Interviewer: What chemical problem does this site pose?

Designer: The target, an MCBG-like protein from the Bacteroidota/Chlorobiota group, presents strands and loops that mix charged, polar and greasy side chains. A 68-residue minibinder has to complement that patchwork. All structures and outcomes here are computed, not measured.

Interviewer: The target sequence is MENQIEEQVFNNKNLLNYSFANSYESCQFTNCNFSTGNLKGILFIDCEFEECDLSNVNLDHTSFQNCNFKACKMMGLLFNNCEPFAFSISVNQCILNHSSFFGMKLNKTLFQHSKLMEVDFSSAYLSHSKFLNSDLFGAVFQNTNLTKADFSSAQNYIIDPENNKLKGAKFSLDQVSGLLNKYQIIID

The starting binder is MRIIFENKKDKVYVMVSYDENGKPRKARILYMDDEGNVYKSFVTEKAEEIVELAKKDPNFRIKLVRFR

Backbone model:
């Protein structure tokens, strides 16, 4: 029956098959297991997730407004199925491998200290986004707006400069060869 | 239930939650930039006053957003 939950803390919960409220505002989830569960249509506003497992959760029409994830497992998530209105997340020390942000508006989004292996960023808007100390091995950037995005501490990216908007983007010298992969040149 | 009043001209959105009796309970006012990012927001429990102001302003329209 609870329509809206505010300012609550959930510690060490197994939330698989949990009967969620319609919305959570200013809530903290610590060491909670959501994996393979269903968050369809649930609204999260100003929520913190720490040490949670959200891998393979159904995000159809889930809304994340100003939500922060720290030390979370977030593998196989289709964020592009989320409600787009006011969507905003930040991730720190998270594993997002195999997740999708296809076609999403992610301008100014912060990914830090995270594993983003094989994440789909195709058609996304990532202007002024930051990929601080993050591993992008196998991540896909196709027709992606990366204007002024910061890759200066990111690793293992392959980004075709002729197929992405890169004006003003920052790259480190030791990783910038990831922009040249399509040319099949040899760099010693 | 949440209802969103949208002012596209000024890029201001008012998200209103309602209690079990259908009375406005809380309003969250969101300011968005040209890219749709929220750059400032306010929360108030004076939701009835905010709803009345939004209904009187011809630039505000109801935006349907699906929540559970």
């Amino acid at each position: 029956m609870e329509n809206q939950i505010e300012e609550q803390v959930f510690n060490n919960k197994n939330l698989l098959n949990y009967s969620f409220a319609n919305s959570y505002e200013s809530c903290q989830f610590t060491n909670c297991n959501f994996s393979t569960g269903n968050l369809k249509g649930i609204l999260f506003i100003d929520c913190e997730f720490e040490e949670c497992d959200l891998s393979n959760v159904n995000l159809d029409h889930t809304s994340f407004q100003n939500c922060n994830f720290k030390a979370c497992k977030m593998m196989g998530l289709l964020f592009n199925n989320c409600e787009p209105f006011a969507f905003s997340i930040s991730v720190n020390q998270c594993i997002l491998n195999h997740s999708s942000f296809f076609g999403m508006k992610l301008n100014k989004t912060l990914f830090q200290h995270s594993k983003l292996m094989e994440v789909d960023f195709s058609s996304a808007y990532l202007s002024h986004s930051k990929f601080l100390n993050s591993d992008l091995f196998g991540a896909v950037f196709q027709n992606t707006n990366l204007t002024k995005a910061d890759f200066s501490s990111a690793q293992n990216y392959i980004i075709d400069p002729e197929n992405n908007k890169l004006k003003g983007a920052k790259f480190s010298l030791d990783q910038v060869s990831g922009l040249l992969n399509k040319y099949q040149i040899i760099i010693d | 239930m949440r209802i969103i009043f949208e002012n596209k001209k000024d890029k201001v959105y008012v998200m209103v939650s309602y209690d079990e009796n259908g009375k406005p309970r809380k309003a969250r006012i969101l300011y968005m930039d040209d890219e749709g990012n929220v750059y400032k927001s306010f929360v108030t429990e004076k939701a009835e006053e905010i709803v009345e102001l939004a209904k009187k302003d011809p630039n505000f329209r109801i935006k349907l957003v699906r929540f559970r």

Should we expect improvement from Glu6→Lys in the binder's first strand?

Designer: That glutamate has no stable target contact. Expect a large decline, with no reliable bound arrangement. The contacts don't explain why.

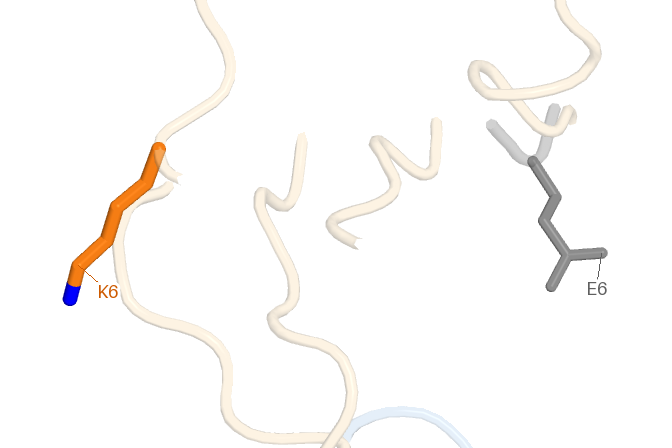
Glu6→Lys, with the old side chain gray and the new orange; target residues, blue in these close-ups, are too distant to appear. Here and below, any dashes link polar atoms that lie close in one sampled model; the text follows the consensus of the predictions, so the two can differ.

Interviewer: Consider Phe67→Tyr. Does it raise, lower or preserve binding?

Designer: This loop residue rests against target Leu43 and Ser63. Predicted binding is preserved. Tyrosine keeps both contacts and hydrogen-bonds to target Gln65, perhaps only repaying the cost of taking its hydroxyl out of water. Phenylalanine stays.

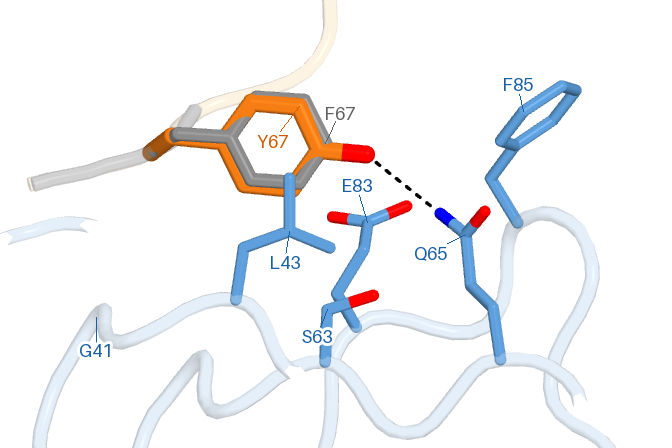
Phe67→Tyr beside target Leu43, Ser63 and Gln65.

Interviewer: Evaluate Tyr13→Ala: better, worse or equivalent?

Designer: Tyr13, on the second strand, meets target Phe85. The prediction is far worse. Alanine still touches that ring, but binder Met32 and Lys63 lose it, suggesting that tyrosine's bulk organizes the surrounding cluster.

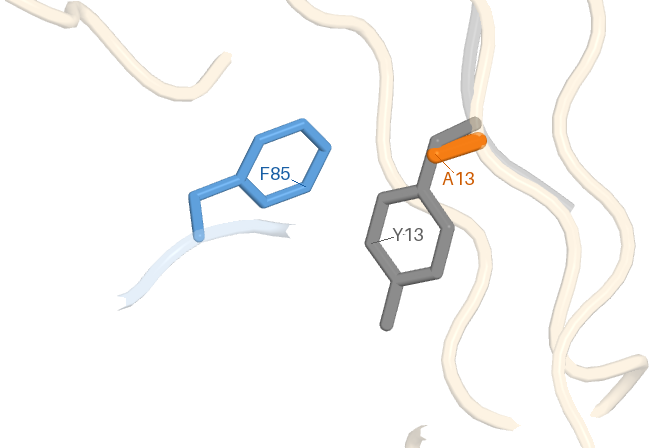
Tyr13→Ala beside target Phe85.

Interviewer: Is Ile4→Val expected to enhance or reduce affinity?

Designer: Ile4 touches target Phe85 from the first strand. The mutation is expected to enhance it, and enters the working design. Valine retains the contact, while binder Phe67 loses target Ser63. The smaller hydrophobe may fit more comfortably, though the contacts don't establish that.

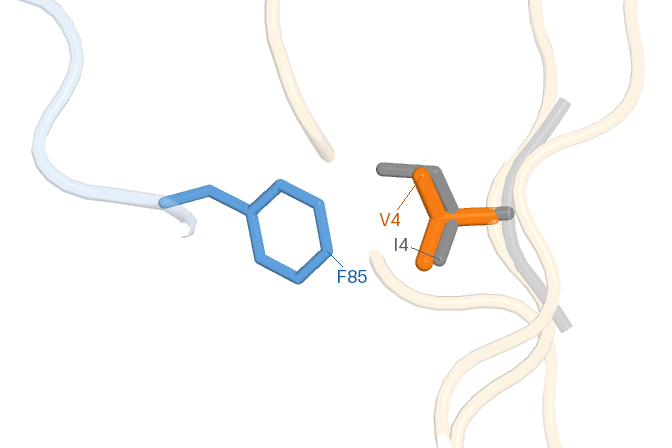
Ile4→Val beside target Phe85.

Interviewer: Assess whether Met15→Leu with Glu35→Val damages binding.

Designer: Second-strand Met15 lies against target Gln65, while loop residue Glu35 touches target Asn107 and hydrogen-bonds to Ser127. Predicted binding suffers greatly, and no dependable placement emerges. Valine cannot make that side-chain bond, but either mutation could be responsible.

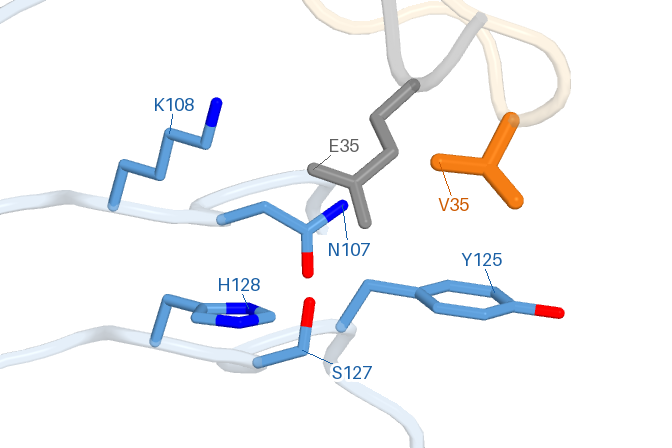
Glu35→Val near target Asn107, Lys108 and Ser127.

Interviewer: How do Tyr18→Phe and Arg25→Tyr affect the thermodynamic favourability of binding?

Designer: Tyr18's backbone and third-strand Arg25 both hydrogen-bond to target Gln4, and Arg25 forms a salt bridge with target Glu6. Computed favourability drops sharply. Tyr25 keeps the Gln4 bond and touches target Met1, but the bridge goes and Phe18 disengages. Losing the positive charge may contribute.

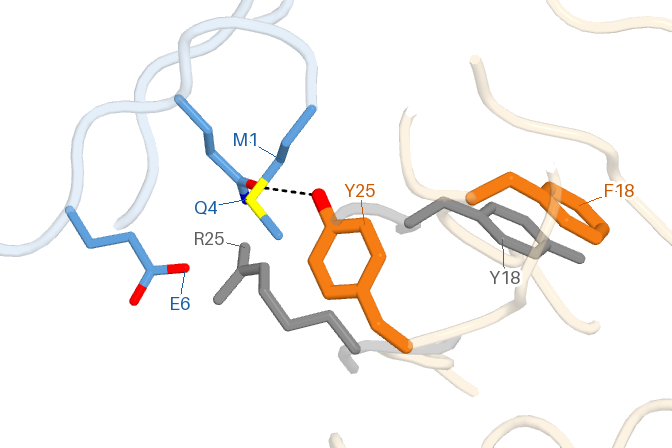
Arg25→Tyr and Tyr18→Phe near target Met1, Gln4 and Glu6.

Interviewer: If we introduce Met15→Gln and Leu64→Lys, should the binder improve?

Designer: Met15 contacts target Gln65, and loop residue Leu64 has no lasting partner. Yes, improvement is expected, and both join Val4 in the working design. Gln15 hydrogen-bonds to Gln65, binder Arg66 gains a backbone hydrogen bond to target Glu83, and Lys64 stays unengaged. Pairing two amides plausibly helps, but this candidate doesn't isolate either mutation.

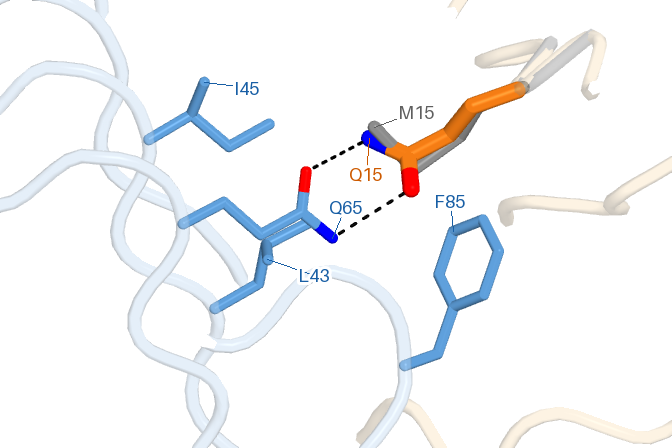
Met15→Gln among target Leu43, Ile45, Gln65 and Phe85.

Interviewer: Consider Glu6→Lys on this background. Does binding rise, fall or hold?

Designer: Binder Glu6 still has no regular target partner. Predicted binding falls steeply. Lysine finds no partner either, and binder Arg2, Lys63 and Val65 lose contacts. Both results suggest an indirect effect, perhaps on the binder's own charge balance.

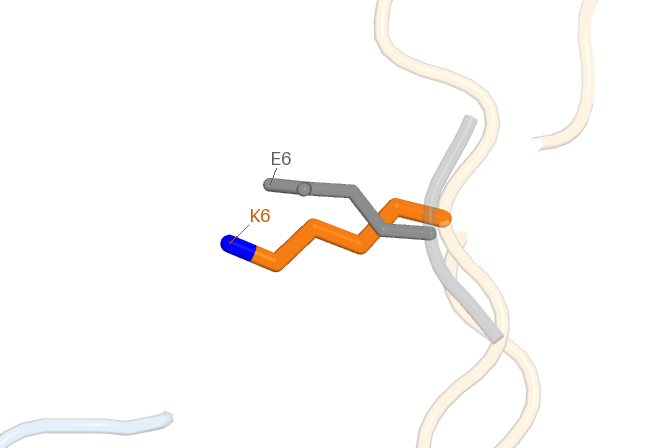
Glu6→Lys, with no target residue near enough to draw.

Interviewer: Is a candidate with Arg28→Tyr and Arg68→Gln better, worse or equivalent?

Designer: Third-strand Arg28 forms salt bridges with target Glu25 and Asp46 and touches Ile45. Terminal Arg68 lies along target Asn22, Gly41 and Ile42. The candidate is predicted to be worse. Tyr28 keeps Ile45 and hydrogen-bonds to Glu25, while Gln68 holds only Gly41. Lost charge pairing and reduced packing probably both count.

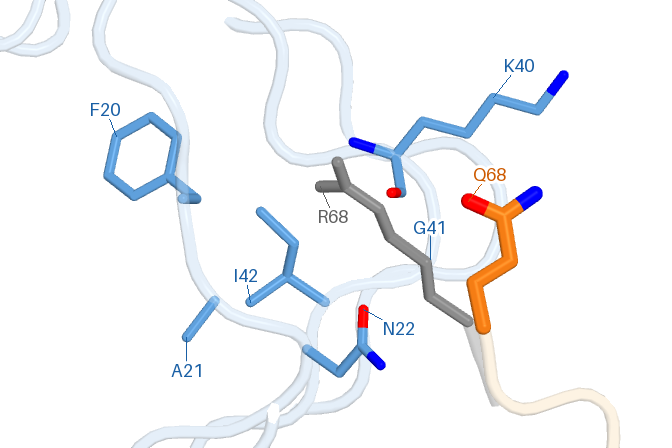
Arg68→Gln near target Asn22, Gly41 and Ile42.

Interviewer: Would Met32→Glu be affinity-enhancing or affinity-reducing?

Designer: Met32, on the third strand, covers target Phe85 and Ala86. The mutation is expected to be reducing. Glutamate makes no persistent contact, and new contacts elsewhere don't compensate. A charge presumably suits this nonpolar patch poorly.

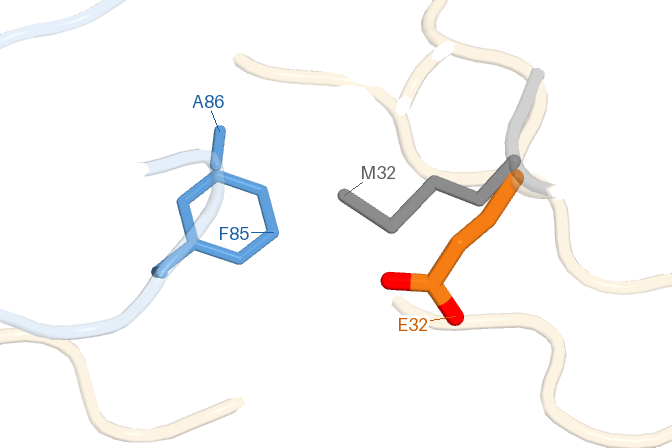
Met32→Glu beside target Phe85 and Ala86.

Interviewer: Do Arg25→Lys and Asn37→Pro damage binding?

Designer: Arg25 engages target Gln4 and Glu6, and loop residue Asn37 hydrogen-bonds to the backbone of target Asn107. Modelled binding does suffer. Lysine keeps the salt bridge and proline still touches Asn107, but both hydrogen bonds vanish. Binder Asp33 and Glu35 also lose their former partners, so proline may be reshaping the loop, though the blame can't be divided.

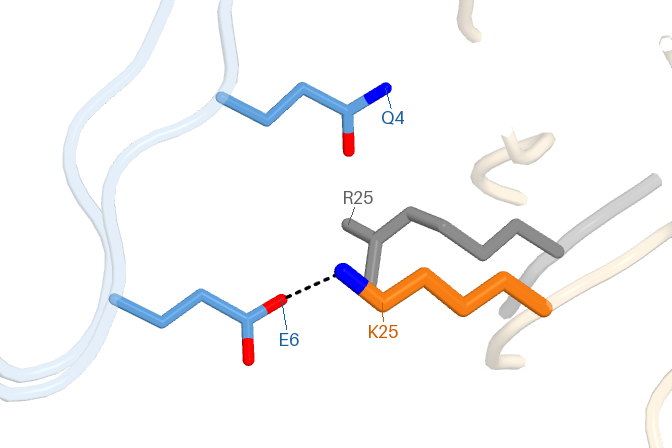
Arg25→Lys beside target Gln4 and Glu6.

Interviewer: What happens to the favourability of binding with Arg2→Ile and Met32→Arg?

Designer: First-strand Arg2 hydrogen-bonds to target Ser23 and leans on Leu43, while Met32 meets target Phe85 and Ala86. Predicted favourability goes far down. The binder shifts, Ile2 only grazes Leu43, and Arg32 has no settled contact. That fits position 32 disliking either charge, although Ile2 may contribute.

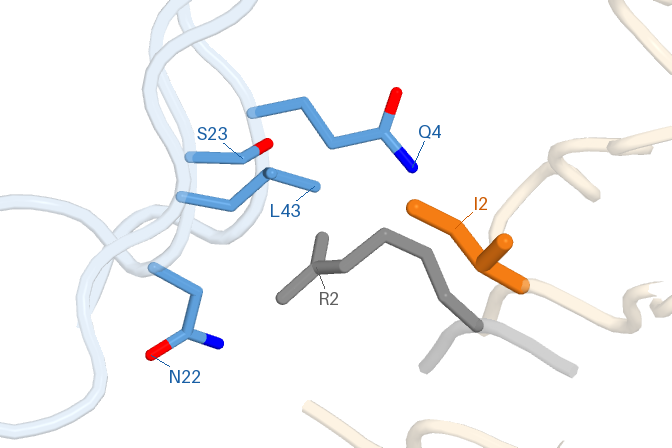
Arg2→Ile near target Ser23 and Leu43.

Interviewer: Should we expect Ser17→Leu to improve the binder?

Designer: Ser17, on the second strand, just brushes target Gln4. No, expect no meaningful change, so serine stays. Leucine skims target Gln4 and Glu6. Gln4 trades its hydrogen bonds with binder Tyr18 and Arg25 for bonding with Arg2, which may roughly balance.

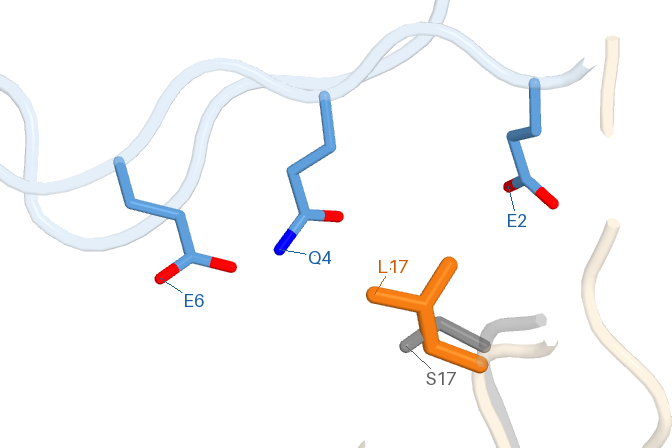
Ser17→Leu near target Glu2, Gln4 and Glu6.

Interviewer: Consider Ser17→His with Arg66→Tyr. Is binding raised, lowered or preserved?

Designer: Ser17 has that light contact, while loop residue Arg66 touches target His61 and bonds through its backbone to Glu83. Predicted binding is greatly lowered. His17 hydrogen-bonds to target Gln4 and Glu6, and Tyr66 moves to target Leu43, but binder Arg2, Arg25 and Asn37 lose existing hydrogen bonds. The disruption apparently outweighs the gains.

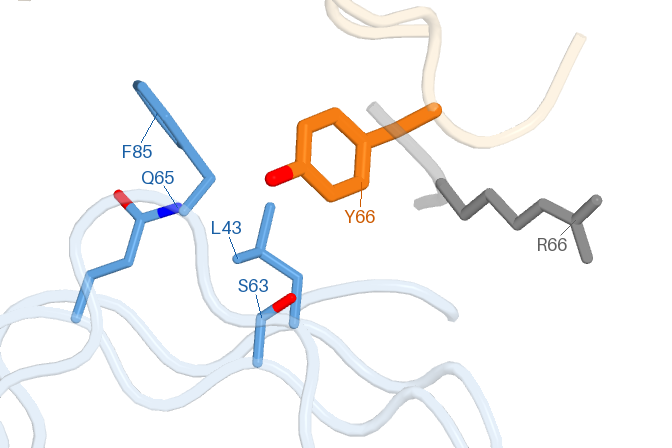
Arg66→Tyr near target Leu43, Ser63, Gln65 and Phe85.

Interviewer: Evaluate Val4→Glu: better, worse or equivalent?

Designer: Val4 sits against target Phe85. This is a far worse predicted binder, with no trustworthy bound structure. Burying a carboxylate against an aromatic ring is probably too costly where isoleucine and valine both fit.

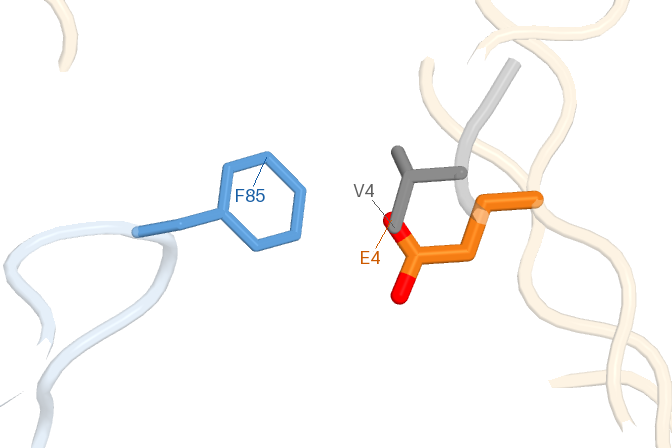
Val4→Glu beside target Phe85.

Interviewer: Is Arg68→Leu expected to enhance or reduce affinity?

Designer: Arg68 spans target Asn22, Gly41 and Ile42. Expect a reduction. Leucine reaches only Asn22, and binder Arg66 loses its backbone bond to target Glu83. As with glutamine here, a shorter side chain seems to cover less of these loops.

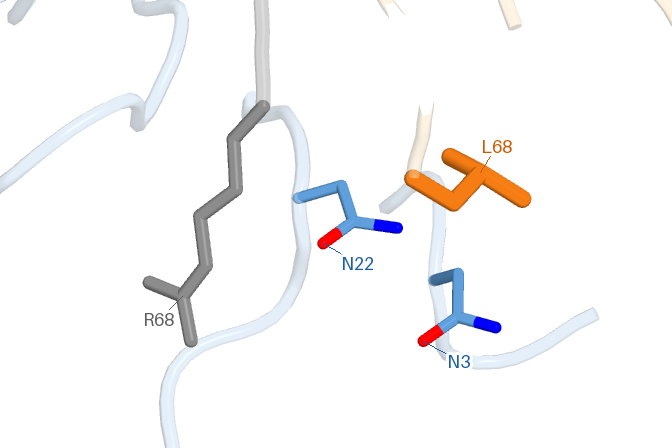
Arg68→Leu near target Asn3 and Asn22.

Interviewer: Which design comes out best overall?

Designer: The one carrying Ile4→Val, Met15→Gln and Leu64→Lys. It is predicted to bind better than the start, with a confidently modelled interface. Its sequence is MRIVFENKKDKVYVQVSYDENGKPRKARILYMDDEGNVYKSFVTEKAEEIVELAKKDPNFRIKKVRFR

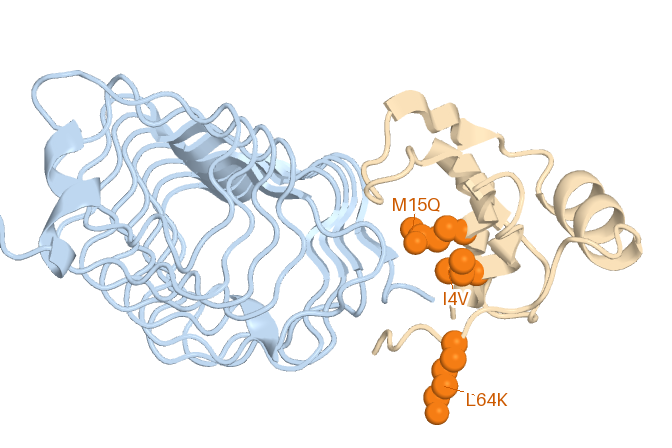
The final complex, with the target pale blue, the binder pale orange and the mutated side chains as orange spheres.

Interviewer: What does this target want from a binder?

Designer: The predictions favour a hydrophobic cluster around target Phe85, with compact Val4, bulky Tyr13, Leu30 and Met32. They favour positive side chains at binder positions 25, 26 and 28, facing target Glu6, Glu25 and Asp46. Polar partners complete the fit: binder Arg2 for target Ser23, Gln15 (seen only alongside Lys64) for target Gln65, and Asp33, Glu35 and Asn37 for target Lys108, Ser127 and Asn107. The binder's tail does best with arginines at 66 and 68 around phenylalanine or tyrosine at 67.

They argue against charge at binder positions 4 and 32, trimming Tyr13 or Arg68, and reversing the charge of binder Glu6, even though it has no direct partner. An added hydrogen bond is not enough for a predicted gain, especially when it comes at the expense of existing contacts.